User: The target is the bacterial toxin HigB-2: MTREFIGLPEFLNRWYKAGLNDNDLCELELYLCKYPEKGVLIKGTDGLRKIRWKRESKGKSGGMRVLYVDFLYFEKIYLISVYTKSDKANISNREKKDIKKLIELLKNELERKRIK

The starting nanobody, numbered sequentially, is: EVQLVESGGGLVQAGGSLRLSCAASGFTFMIAFLTWYRQAPGKEREWVAAIGKFGRADYADSVKGRFTISRDNSKNTVYLQMNSLKPEDTAVYYCNVNTPRARYSTDSYWGQGTQVTVSS

Predicted complex (target, then binder):
């Protein structure tokens, strides 16, 4: 499968602040191109997925959580955020509702551009 | 067009508090990464605090425990609550917003700044 990846500014900031690099990002892209459906769907968000991401180059256990949205029809994956389990244990119902609105905004923007 | 307008600056005694606001328009606020910077006379602009979509905040060591960044998505506004102010906090405070442009690049926008002066 092919996908174009779009990293939101929050994802980019947290990825590099966590000590991950461009090679790590390339590995994530290859994984998600091969297995875009592997992430657990977060109930109440209408499309947010979470995967556990292991950092081979850092030696840290526990790993990262990557939040993403796969818009299959548009062949695009939005990388939303990344965090460790100690940084954030759960996504609240209020956050889920906000993310649902975000996903809808992203979809509408993609649909608007395609009409051209 | 993107517009960022800071407010809430002023003169305050050491130990006092101020709340800065940055009102934003012209972009999708919910996807933005929101940051406060400051610049004292004769110094380089320095990072102060940042907040993302999930309300998770990061702080410079010099302000941890004293400053709190927050966002109100319904008002398209980011705030900086500054407590226990010190003369060293005297600076022009700038709102900075990063929005996605393409793939892994972003557009960066800056407000005009608001002066904070802390007297001893």
């Amino acid at each position: 499968m092919t996908r174009e990846f779009i990293g939101l500014p929050e994802f980019l900031n947290r990825w590099y602040k966590a000590g991950l690099n461009d090679n790590d990002l390339c590995e994530l892209e290859l994984y998600l191109c091969k297995y875009p459906e592997k992430g657990v769907l977060i109930k109440g968000t209408d499309g947010l997925r979470k995967i556990r991401w292991k950092r081979e180059s850092k030696g840290k256990s526990g790993g990262m959580r990557v939040l993403y949205v796969d818009f299959l029809y548009f062949e695009k994956i939005y990388l939303i955020s990344v965090y460790t389990k100690s940084d954030k244990a759960n996504i609240s119902n209020r956050e889920k509702k906000d993310i649902k609105k975000l996903i809808e905004l992203l979809k509408n923007e993609l649909e608007r551009k395609r009409i051209k | 067009e993107v517009q960022l307008v800071e407010s809430g600056g002023g003169l305050v005694q050491a130990g006092g508090s101020l709340r800065l606001s940055c009102a934003a328009s012209g972009f999708t606020f919910m996807i933005a990464f929101l940051t406060w910077y400051r610049q004292a006379p004769g110094k380089e602009r320095e990072w102060v605090a940042a907040i993302g979509k999930f309300g998770r905040a990061d702080y410079a060591d010099s302000v941890k425990g004293r400053f709190t960044i927050s966002r109100d998505n319904s008002k398209n506004t980011v705030y900086l609550q500054m407590n226990s102010l010190k003369p060293e906090d005297t600076a022009v405070y700038y709102c900075n917003v990063n929005t996605p442009r393409a793939r892994y690049s972003t557009d960066s926008y800056w407000g005009q700044g608001t002066q904070v002066t802390v007297s001893s």

Expert: All structures and binding outcomes here are computational estimates, and none has been measured.

User: What does M30R+F54L+P100L do? The binder's Met30 touches target Asp98 and Lys101, Phe54 sits among Leu67, Ile91 and Ile99, and Pro100 meets Leu8 and Pro9.

Expert: Predicted affinity is far lower. No reliable binding mode emerges, so the cause is unclear.

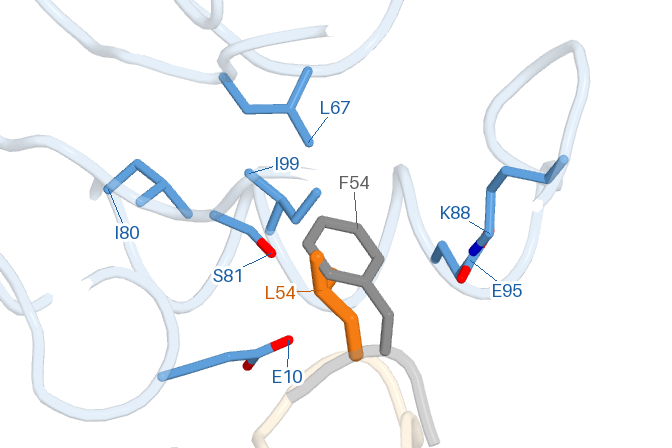
F54L with target Leu67 and Ile99; close-ups show old side chains gray, new ones orange and target residues blue. Throughout, dashed lines are the polar contacts of just the one model drawn; the text follows the consensus of the predictions, so the two can differ.

User: And D58Q+T99V+R103V? Asp58 pairs with target Arg14, Thr99 grazes Pro9, and Arg103 hydrogen-bonds to Gly7, backbone to backbone.

Expert: This mutant is a poorer predicted binder. Its placement is uncertain, and no single swap can be blamed.

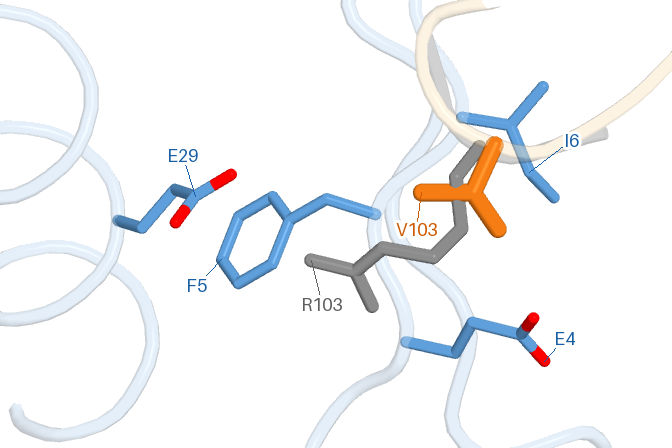
R103V near target Glu4, Phe5 and Ile6.

User: How about F33Y+D58T+N98S? Phe33 covers target Pro9, Glu10 and Asn13, Asp58 has its Arg14 salt bridge, and Asn98 touches Pro9.

Expert: It is predicted to be neutral. Tyr33 adds a hydrogen bond to target Asn13, Ser98 keeps Pro9, and Thr58 only brushes Arg14 and Lys17. Gain and loss may cancel.

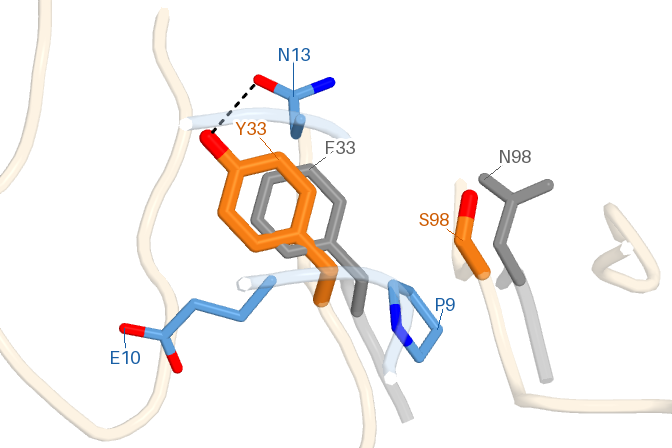
F33Y+N98S beside target Pro9, Glu10 and Asn13.

User: Next is T28Y+F33V+K53W+Y104M. Thr28 grazes target Leu105, Phe33 reaches Asn13, and Lys53 meets Glu10 and Leu102. Tyr104 lies among Phe5, Leu12, Leu25 and Leu79, hydrogen-bonding to Glu29.

Expert: These swaps are expected to hurt. Tyr28 rests on target Leu105 and Trp53 reaches Ile80 and Ile99, but Val33 loses Asn13, while Met104 loses the leucines and Glu29. Removing those aromatic rings probably outweighs the gains.

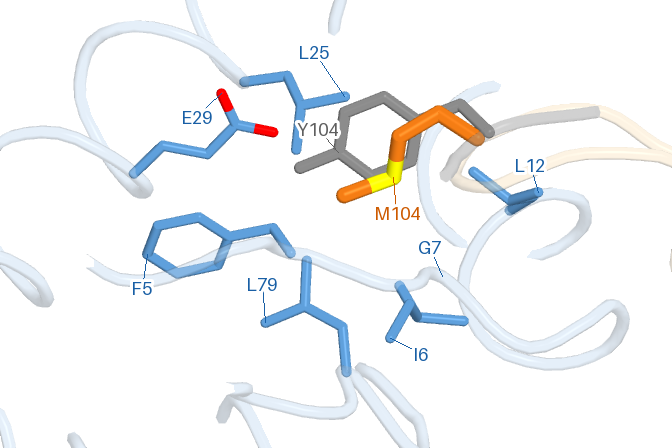
Y104M with target Phe5, Leu25 and Glu29.

User: What about R56G+D58H+P100V+Y104F? Arg56 and Asp58 form salt bridges with target Asp87 and Arg14 respectively, Pro100 touches Pro9, and Tyr104 bonds to Glu29.

Expert: The set is computed to be strongly unfavorable, with no dependable pose. Removing both charges and the tyrosine hydroxyl may cost too many polar links.

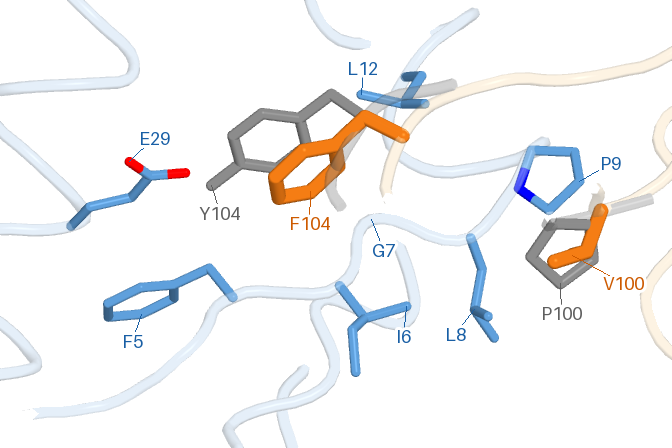
Y104F+P100V near target Phe5, Pro9 and Glu29.

User: And K53I+F54L+N98Q+T106R? Lys53 touches target Glu10 and Leu102, Phe54 fills the Leu67 and Ile99 patch, and Asn98 and Thr106 meet Pro9.

Expert: Predicted affinity is higher, making this the current lead. Gln98 and Arg106 both hydrogen-bond to target Asn13, and Arg106 reaches Leu12. Ile53 keeps the backbone bond to Glu10, while Leu54 retains only Ile99. Longer polar side chains plausibly help, though no swap is isolated.

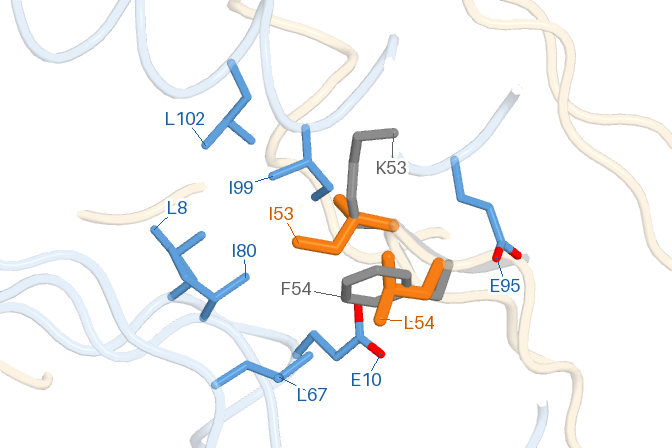
F54L+K53I with target Glu10, Ile99 and Leu102.

User: On that lead, what does I31V+R56N+D58Y+R103L do? Ile31 touches target Leu102, Arg56 and Asp58 hold Asp87 and Arg14, and Arg103 bonds to Gly7.

Expert: It is predicted to be deleterious. The binder shifts: Asn56 and Tyr58 bond to target Glu10, and Leu103 lies against Phe5, which Tyr104 loses. Abandoning Arg14 and Asp87 may be the cost.

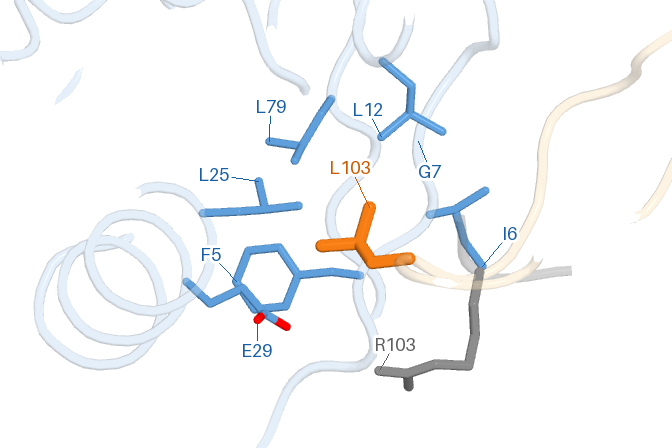
R103L near target Phe5, Leu25 and Leu79.

User: How does I31L+F33P+P100V+Y104Q fare? Ile31 meets target Leu102, Phe33 and Pro100 touch Pro9, and Tyr104 occupies the Leu25 and Glu29 patch.

Expert: It is a much poorer predicted binder. Leu31 gains target Leu105 and Leu106, and Val100 keeps proline's contacts, but Pro33 loses Asn13 and Gln104 finds no stable partner. Again, the missing rings are likely suspects.

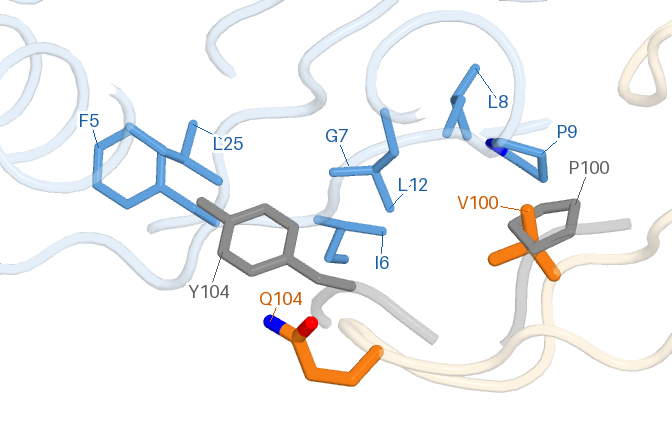
Y104Q+P100V with target Phe5, Pro9 and Leu25.

User: What about D58W alone, replacing the salt bridge to target Arg14?

Expert: Predicted affinity is essentially unchanged. Trp58 lies against target Arg14, while the binder's Arg56 trades Arg14 for Tyr83 and Lys88. Packing apparently can replace this charge pair.

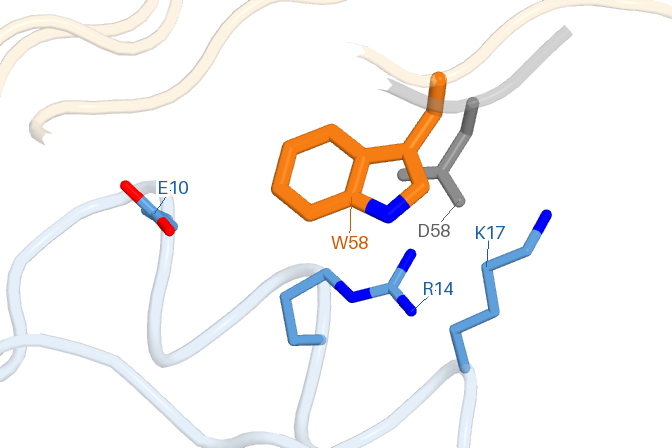
D58W beside target Glu10, Arg14 and Lys17.

User: And R103E, where the backbone bonds to target Gly7?

Expert: The swap is computed to be neutral. The bond survives, although Glu103 sits near the target's like-charged Glu4. The backbone seems to matter more than the charge.

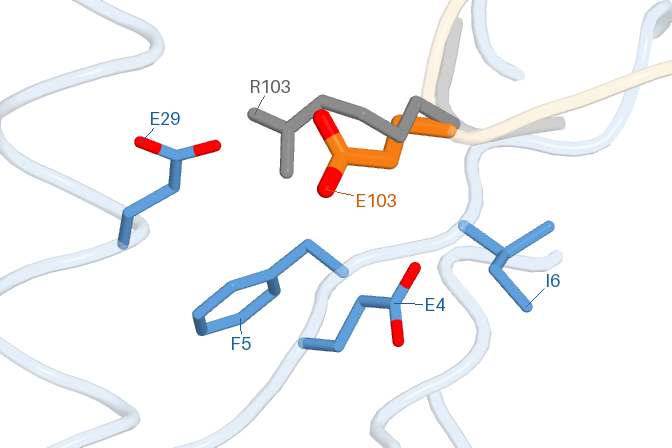
R103E near target Glu4 and Phe5.

User: What of P100L by itself? Pro100 rests on target Leu8 and Pro9.

Expert: It is expected to help, and joins the current lead. Leu100 contacts target Ile6 and Pro9, although Arg106 loses its Asn13 bond. Leucine probably covers this nonpolar stretch better. The first mutant also carried it, showing how combinations can hide a useful swap.

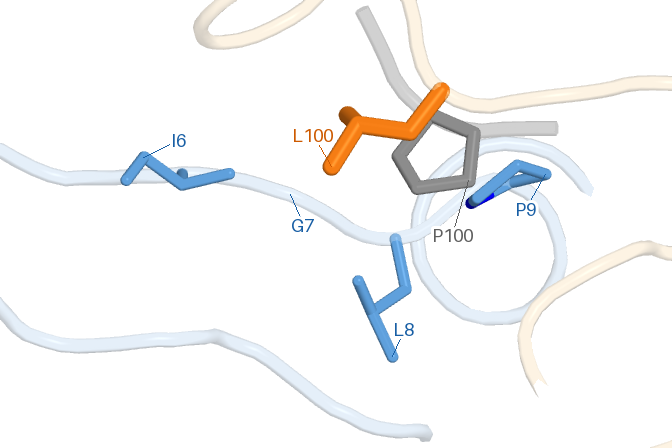
P100L with target Ile6, Leu8 and Pro9.

User: Next is I31T+F33Y+R56Y. Ile31 touches target Leu8 and Leu102, Phe33 covers Pro9, Glu10 and Asn13, and Arg56 pairs with Asp87 beside Arg14.

Expert: This is a better predicted binder and becomes the current lead. Thr31 keeps target Leu102, and Tyr33 keeps phenylalanine's contacts. Tyr56 lies against Arg14 and hydrogen-bonds to Asp87, while the binder's Leu54 moves toward Leu67 and Tyr83. Relieving repulsion between arginines may contribute, but the swaps share the credit.

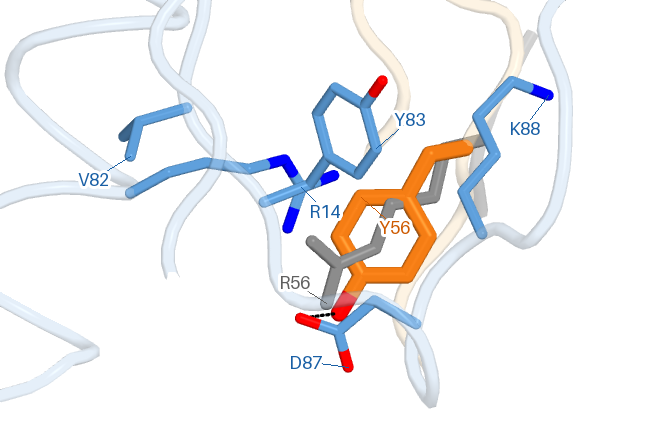
R56Y with target Arg14, Tyr83 and Asp87.

User: What about reverting with I53K? Ile53 touches target Leu102, and its backbone bonds to Glu10.

Expert: The reversion is predicted to be deleterious. Lys53 keeps both and adds target Asp98, but Thr31 loses Leu102 and Tyr56 loses its backbone bond to Arg14. A compact nonpolar residue seems to seat the neighboring loops better.

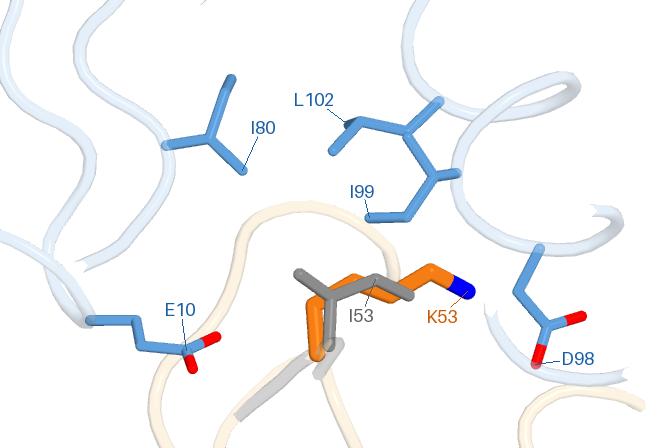
I53K near target Glu10, Asp98 and Leu102.

User: And T31V+G52K+T99W? Thr31 touches target Leu102, while Gly52 and Thr99 only graze Glu10 and Pro9.

Expert: Predicted affinity falls sharply. Val31 adds target Leu8 and Trp99 gains nothing. Lys52 presses on Glu10 and the like-charged Arg14, which Tyr56 loses, suggesting crowding and repulsion.

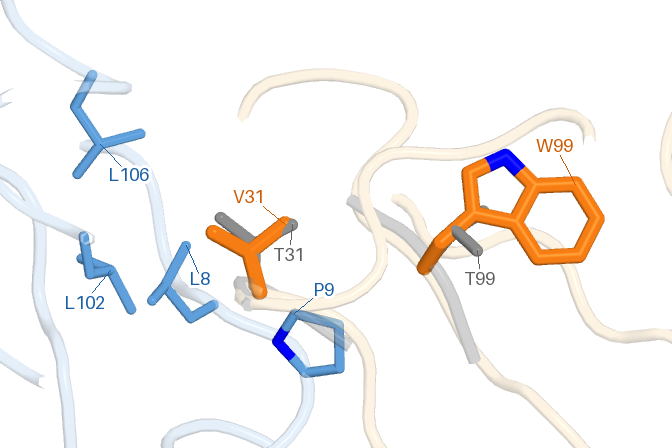
T31V+T99W with target Leu8, Pro9 and Leu102.

User: How about T31A+A50S+L54R+D58Y? Thr31 meets target Leu102, Ala50 has no stable partner, Leu54 touches Leu67, Tyr83, Lys88 and Ile91, and Asp58 pairs with Arg14 and Lys17.

Expert: It is computed to be very unfavorable. Arg54 pairs with target Glu95 but sits near Lys88 and gives up the nonpolar packing, a likely cost. Ala31 loses Leu102, and Tyr58 trades its salt bridges for a hydrogen bond to Arg14.

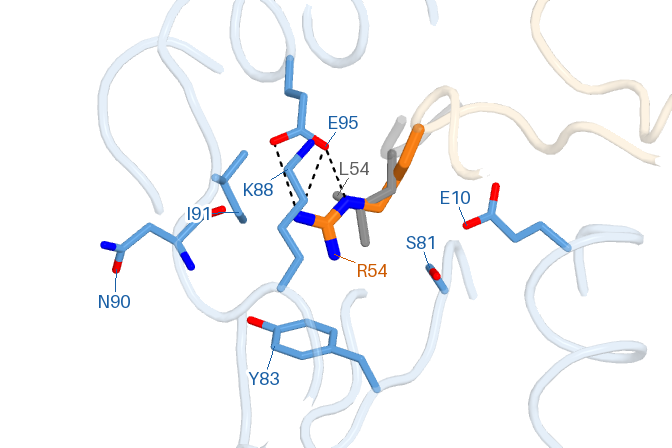
L54R near target Lys88, Ile91 and Glu95.

User: What does Y33K+I53W+L54F+R106L do? Tyr33 covers target Pro9, Glu10 and Asn13, Ile53 touches Leu102, Leu54 meets Leu67, and Arg106 touches Pro9 and Leu12.

Expert: It is expected to hurt badly. Lys33 keeps only target Asn13, while Leu106 preserves arginine's contacts. Trp53 and Phe54 reach Ile80 and Ile99, yet Tyr56 loses its backbone bond to Arg14. The missing ring and added bulk may unseat the binder.

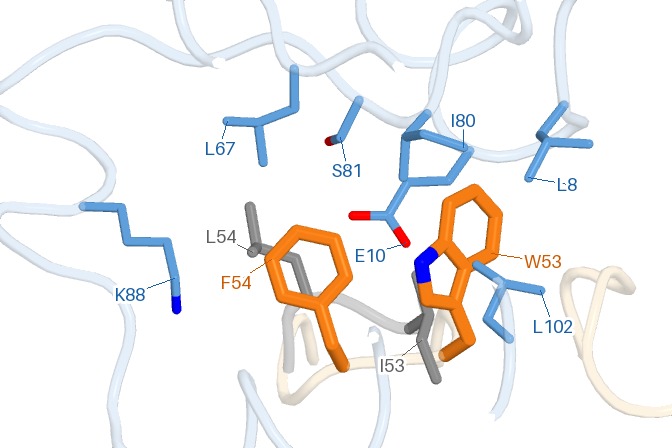
L54F+I53W with target Leu67, Ile80 and Leu102.

User: Which design comes out best, and what does this target want?

Expert: The current lead, I31T+F33Y+K53I+F54L+R56Y+N98Q+P100L+T106R, has far higher predicted affinity than the start and a confidently modelled interface: EVQLVESGGGLVQAGGSLRLSCAASGFTFMTAYLTWYRQAPGKEREWVAAIGILGYADYADSVKGRFTISRDNSKNTVYLQMNSLKPEDTAVYYCNVQTLRARYSRDSYWGQGTQVTVSS

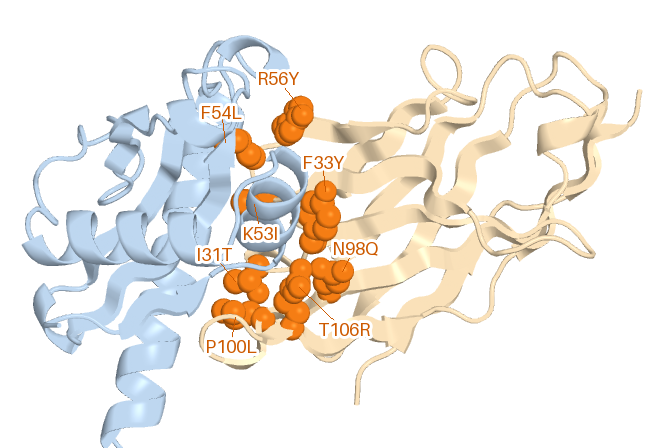
The final complex, with the target pale blue, the binder pale orange and changed side chains as orange spheres.

In CDR1, the predictions favor an aromatic ring at 33 over target Pro9, Glu10 and Asn13. In CDR2, they favor isoleucine at 53 by Leu102, a nonpolar residue at 54 by Leu67, and tyrosine at 56 spanning Arg14 and Asp87. In CDR3, they favor leucine at 100 along Ile6 to Pro9, Tyr104 between the leucines and Glu29, and perhaps long polar residues at 98 and 106 near Asn13. Position 58 tolerates tryptophan, and 103 a charge reversal.

They argue against lysine at 53 and, on evidence from combined swaps only, against losing the rings at 33 or 104, bulk at 53, and positive charges at 52 or 54.